# Reading an Interface One Side Chain at a Time: A Minibinder against a RelE/StbE-Family Toxin

The target is a type II toxin-antitoxin system mRNA interferase toxin of the RelE/StbE family, from Desulfuromonadia. Toxins of this family cut messenger RNA and are held in check by a partner antitoxin.

The site poses a mixed chemical problem. One part is acidic, with Asp28, Asp31 and Asp35 near one another in sequence and Glu12 further back. Another part is basic, with Arg16, Arg20 and Lys24 along the helices. Between these charges lie greasy residues, among them Ile7, Ile15 and Leu27. A binder therefore has to bury some hydrophobic surface while placing the correct charge opposite each charged patch.

Target sequence: MAWKVEISNIAERQIRKLDRPIQKRILDWLDDRIDGCKDPRHFGEPLKGDRAGLWRYRIGPYRILCELQDGRLVVLALNVGHRREIYSRKIKK

The starting binder is a small helical protein of 88 residues. Its helix 4 supplies much of the contact surface, helix 3 faces the basic residues, and a loop carries Lys41 to the acidic ones.

Starting design: SLARLLEFLEEVKRMNIKTEEDIDRAVKRAARILVEEGLAKSDEADEIVWAMVDIIAKKAGVKDPSYVYFKQVRFLMKARREARERAQ

Every structure and every binding outcome described here is a computed prediction; nothing has been measured in the laboratory. Each round makes a substitution in the best design so far, called the reference, and compares the two.

## Round 1: Met77 to Arg

Met77 to Arg is predicted to weaken binding to the target, so the reference stays as it is. Met77 sits on the binder's helix 4, where it rests against the target's Asp31. An arginine might seem a natural partner for that acid, but the model settles on no reliable placement for the new side chain. Perhaps a charged group is costly at a spot that methionine fills with an uncharged one.

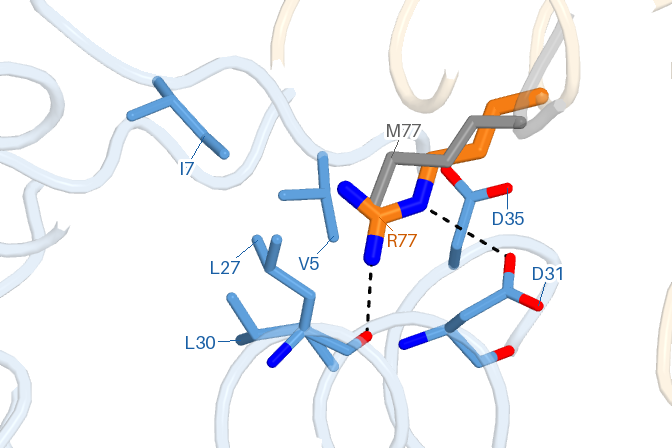
Met77 to Arg on the binder, with the old side chain in gray, the new one in orange, and target residues including Leu27, Asp31 and Asp35 in blue. Each close-up shows one of several predicted models, with close polar atoms joined by dashes; the description keeps to bonds found in a majority of the models.

## Round 2: Arg80 to Ala

Applied to this binder, Arg80 to Ala is predicted to be detrimental to binding the target, and Arg80 is kept. One helical turn after Met77, Arg80 both touches the target's Asp31 and forms a salt bridge with it. Alanine is small and uncharged, so it cannot form that salt bridge. Losing the charge pairing is a likely reason for the poorer prediction, although the variant's own contacts are not modelled with confidence.

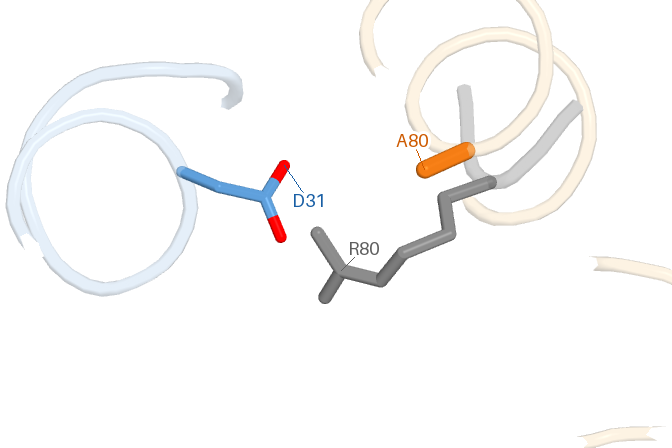
Arg80 to Ala on the binder, shown with the target's Asp31.

## Round 3: Lys41 to Ala

As for Lys41 to Ala, the binder is predicted to end up binding worse, and the reference is unchanged. Lys41 lies in a loop, where its positive charge forms salt bridges with the target's Asp28, Asp31 and Asp32. Alanine offers neither the charge nor the reach, which probably leaves this acidic patch poorly answered. Where the altered loop would settle remains uncertain.

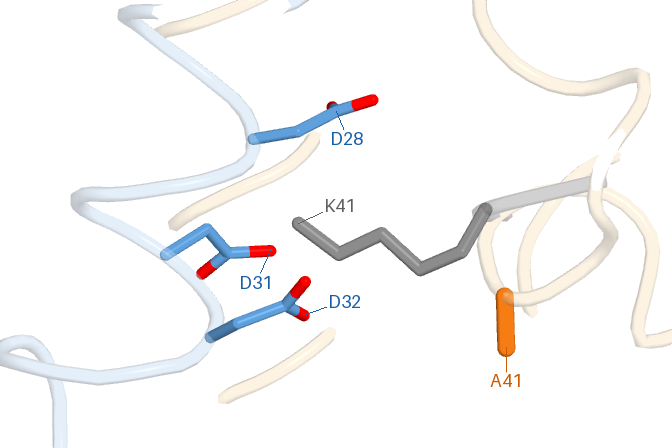
Lys41 to Ala, laid onto the earlier design's pose, with the target's Asp28, Asp31 and Asp32.

## Round 4: Arg81 to His

Arg81 to His is expected to weaken binding to the target, so arginine stays at this position. Arg81, on helix 4, lies against the target's Lys4 and forms a salt bridge with Asp35. Histidine is shorter and mostly uncharged at neutral pH, so a weaker answer to Asp35 is a reasonable explanation. The model gives no dependable contacts for the histidine itself.

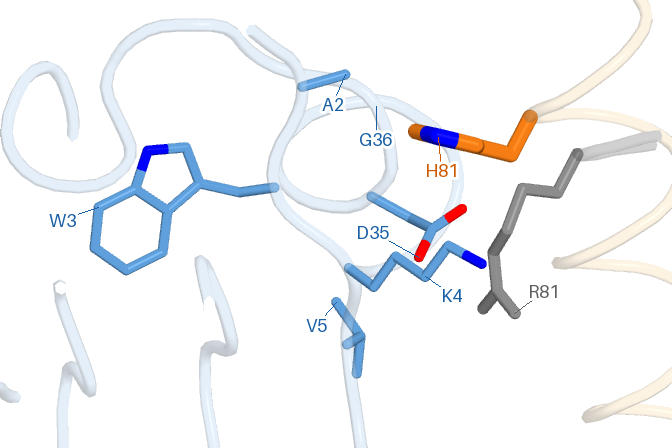
Arg81 to His on the binder, with target residues including Lys4, Val5 and Asp35.

## Round 5: Arg81 to Tyr

Applied to this binder, Arg81 to Tyr is predicted to be detrimental to binding the target, and it is not carried forward. The same arginine is at stake, with its salt bridge to the target's Asp35 and its contact with Lys4. Tyrosine brings plenty of bulk and an aromatic ring but no positive charge. Set beside the histidine result, this suggests that size alone does not replace the charge.

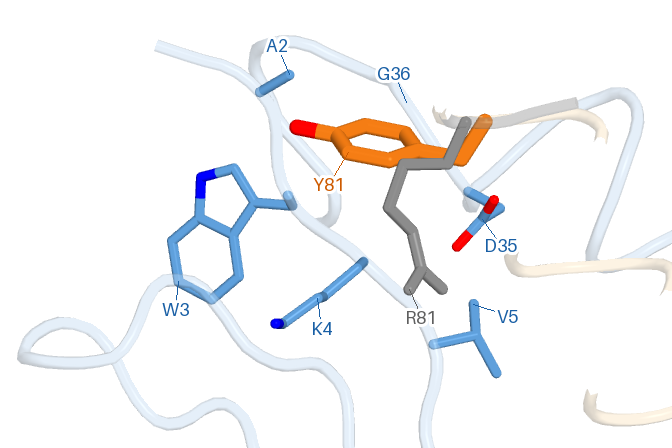
Arg81 to Tyr on the binder, with target residues including Trp3, Lys4 and Asp35.

## Round 6: Met77 to Leu

As for Met77 to Leu, the binder is predicted to end up binding worse, and Met77 remains in the reference. This is a gentle change, since leucine is also hydrophobic and of similar size. Methionine's contact with the target's Asp31 is no longer placed with any certainty. Leucine is branched where methionine is long and flexible, so shape may matter here, but the contacts do not settle the question.

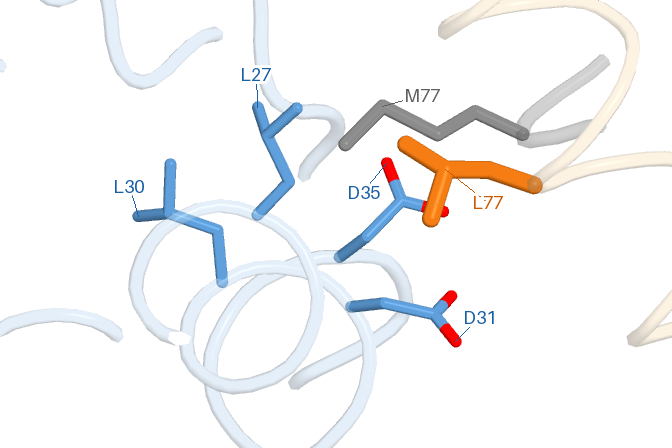
Met77 to Leu on the binder, with the target's Leu27, Leu30, Asp31 and Asp35.

## Round 7: Arg80 to Asp

Arg80 to Asp is predicted to weaken binding to the target, and the reference holds. The substitution reverses the charge facing the target's Asp31. Where arginine forms a salt bridge, aspartate would set one negative charge near another, and repulsion is the likely cost. The alanine variant, which only removes the charge, is also predicted to bind worse, so both results fit a need for a positive group here.

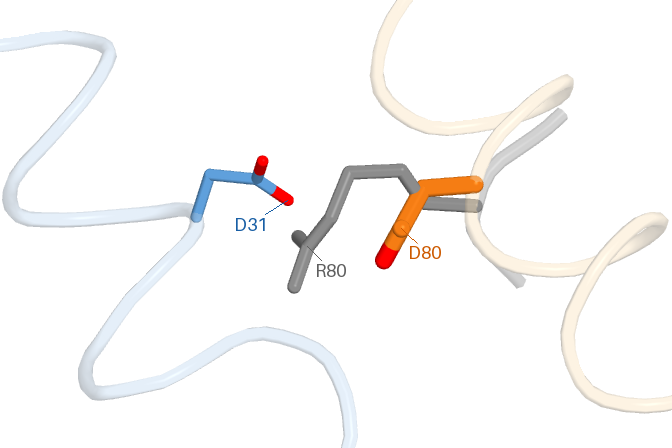
Arg80 to Asp, laid onto the earlier design's pose, with the target's Asp31.

## Round 8: Phe70 to Ser

Applied to this binder, Phe70 to Ser is predicted to be detrimental to binding the target, so Phe70 stays. This helix 4 residue lies against the target's Ile7, Glu12, Ile15 and Leu27, a largely greasy surface. Serine is small and polar, and it probably leaves much of that surface uncovered. The model does not commit to a position for it.

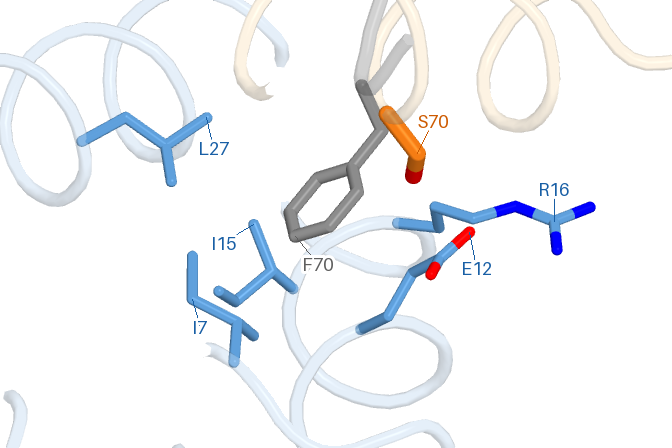
Phe70 to Ser, laid onto the earlier design's pose, with the target's Ile7, Glu12, Ile15, Arg16 and Leu27.

## Round 9: Arg81 to Asn

As for Arg81 to Asn, the binder is predicted to end up binding worse, and the arginine is retained. Asparagine is polar but uncharged, and it is shorter than arginine. It therefore cannot reproduce the salt bridge to the target's Asp35. Histidine, tyrosine and asparagine differ widely in shape, yet all three lack arginine's full positive charge, which makes charge the simplest shared explanation.

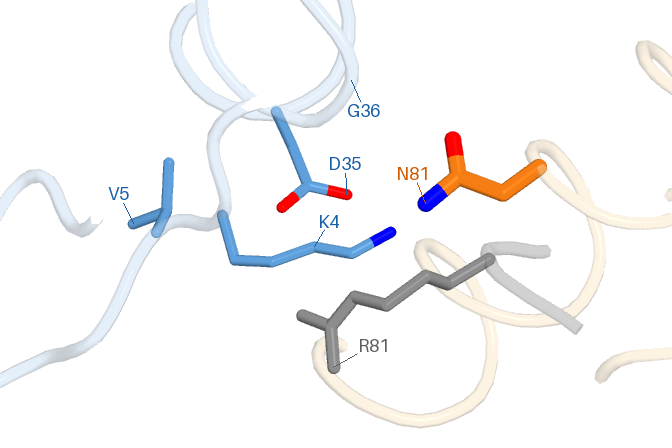
Arg81 to Asn on the binder, with the target's Lys4, Val5, Asp35 and Gly36.

## Round 10: Tyr69 to Asn

Tyr69 to Asn is predicted to weaken binding to the target, and the reference keeps its tyrosine. Tyr69 sits on helix 4 and lies against the target's Lys24. Its aromatic ring can cover the greasy part of a lysine side chain. Asparagine is smaller and has no ring, so lost coverage is a plausible cause, though the variant's contacts cannot be read reliably.

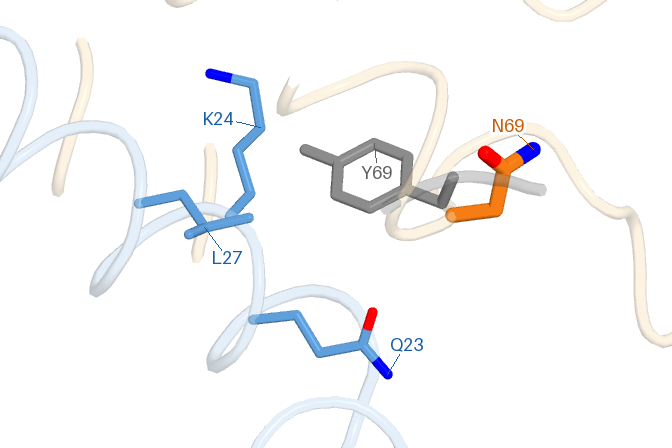
Tyr69 to Asn on the binder, with the target's Gln23, Lys24 and Leu27.

## Round 11: Phe70 to Met

Applied to this binder, Phe70 to Met is predicted to be highly beneficial for binding the target, a large gain. It becomes the new reference. Methionine keeps the contacts with the target's Ile7, Glu12, Ile15 and Leu27 and adds one with Arg16. Elsewhere, the binder's Trp50 now meets Gln23, while Arg81 touches Asp35 and hydrogen-bonds to the backbone of Val5.

Methionine is hydrophobic like phenylalanine but more flexible, which may let it fit this surface better. The earlier serine variant lacks that greasy bulk.

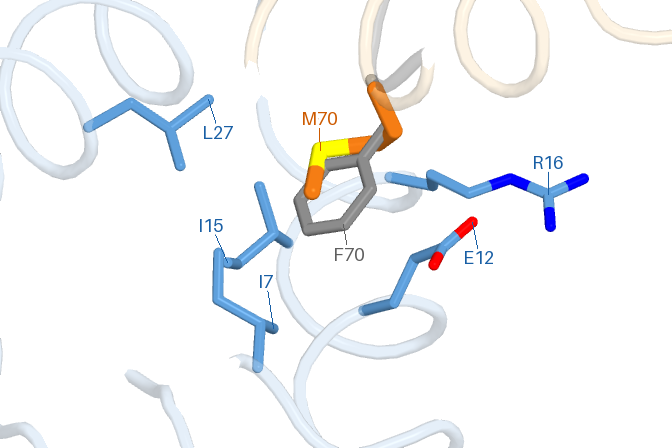
Phe70 to Met on the binder, with the target's Ile7, Glu12, Ile15, Arg16 and Leu27.

## Round 12: Asp54 to Glu

As for Asp54 to Glu, the binder is predicted to end up binding far worse, so aspartate stays. Asp54, on helix 3, forms a salt bridge with the target's Arg20, and glutamate still forms it. What disappears lies elsewhere: Trp50 loses its contact with Gln23, and Tyr69 loses one with Leu27. The longer acid may disturb how its neighbors sit, but those losses alone do not clearly account for so large a drop.

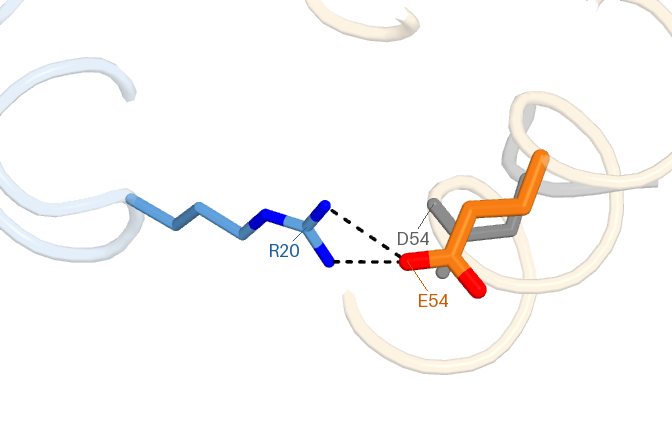
Asp54 to Glu on the binder, with the target's Arg20.

## Round 13: Lys41 to Phe

Lys41 to Phe is predicted to strengthen binding to the target, a plain improvement, and it joins Met70 in the reference. In the reference before this change, Lys41 keeps only a contact with the target's Asp32; its earlier salt bridges no longer appear. Phe41 instead lies against Leu27, Asp28 and Asp31, and the binder's backbone at this position hydrogen-bonds to Lys24.

The large aromatic side chain probably gains by covering Leu27, something the small alanine tried earlier could not do as well.

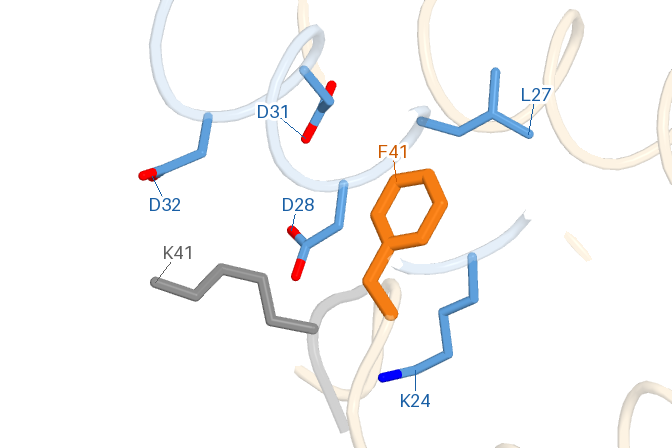
Lys41 to Phe on the binder, with the target's Lys24, Leu27, Asp28, Asp31 and Asp32.

## Round 14: Ala51 to Lys

Applied to this binder, Ala51 to Lys is predicted to be neutral for binding the target, and the reference does not change. Ala51 is on helix 3 but makes no steady contact with the target, and neither does the lysine that replaces it. A side chain that does not engage the target has little direct means of altering binding, which fits the flat result.

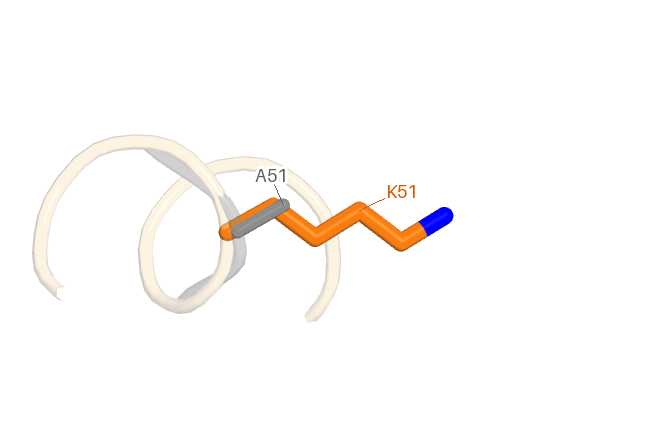
Ala51 to Lys on the binder, where no target residue is close enough to be drawn.

## Round 15: Ser66 to Glu

As for Ser66 to Glu, the binder is predicted to end up binding far worse, and Ser66 is kept. At the start of helix 4, Ser66 touches the target's Arg16 and hydrogen-bonds to Gln23. A negative charge near Arg16 looks attractive on paper, yet the model finds no dependable placement for it. Glutamate's greater size may be hard to accommodate here, but the contacts do not show why the loss is so large.

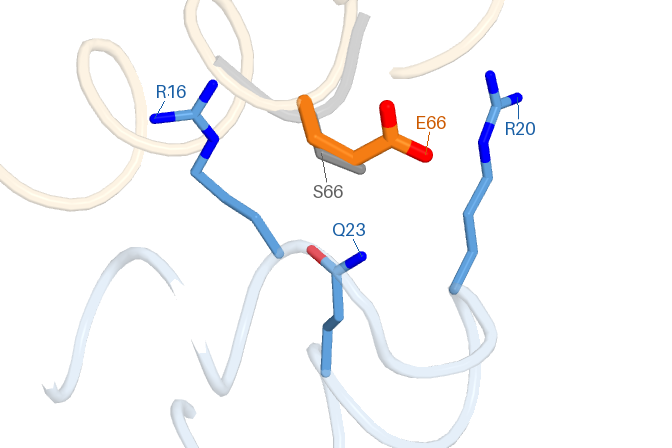
Ser66 to Glu on the binder, with the target's Arg16, Arg20 and Gln23.

## Round 16: Ser66 to Ala

Ser66 to Ala is predicted to leave binding to the target essentially unchanged, so the reference stands. Alanine keeps the contact with the target's Arg16 but gives up the hydrogen bond to Gln23. That bond therefore seems to contribute little in this model. Alanine is also small, which is consistent with the idea that this position tolerates a compact side chain better than a bulky one.

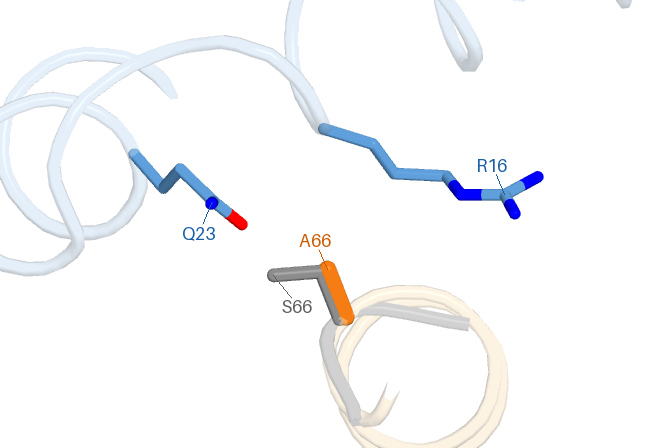
Ser66 to Ala on the binder, with the target's Arg16 and Gln23.

## The design that emerges

The overall best design is the reference from Round 13. It carries two substitutions, Phe70 to Met and Lys41 to Phe, and is predicted to bind far better than the starting design.

Final design: SLARLLEFLEEVKRMNIKTEEDIDRAVKRAARILVEEGLAFSDEADEIVWAMVDIIAKKAGVKDPSYVYMKQVRFLMKARREARERAQ

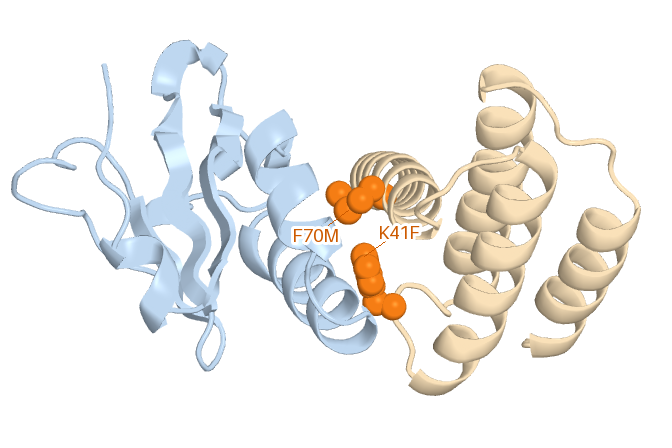
The whole final complex, with the target in pale blue, the binder in pale orange, and the substituted side chains Phe41 and Met70 as orange spheres.

## What this target wants from a binder

The predictions favor a binder that covers the greasy strip around Leu27 and matches the charges on either side of it. Position 70 carries much of the first task. It wants a hydrophobic side chain, with flexible methionine preferred to phenylalanine, and small, polar serine is best avoided. Position 41 favors a large aromatic group that reaches Leu27 and the neighboring acids. Lysine is the weaker choice there once Met70 is present, and alanine did poorly in the original background.

Facing the target's acidic residues, positions 80 and 81 favor arginine, which pairs with Asp31 and Asp35 respectively. Neutral replacements fare worse at both, as does a negative charge at position 80. Position 77 favors methionine over both arginine and leucine, for reasons that remain unclear.

Toward the basic side, Asp54 pairs with Arg20, and lengthening it to glutamate is predicted to be costly even though the salt bridge survives. Tyr69 is preferred to asparagine, probably for its aromatic surface. Position 66 accepts serine or alanine but not glutamate, a reminder that an opposite charge nearby does not guarantee a gain. Position 51, away from the contacts, appears free to vary, at least between alanine and lysine.

The broader lesson is to match charge where a salt bridge is already in place, fill the greasy surface with side chains that fit it, and treat even conservative substitutions as open questions.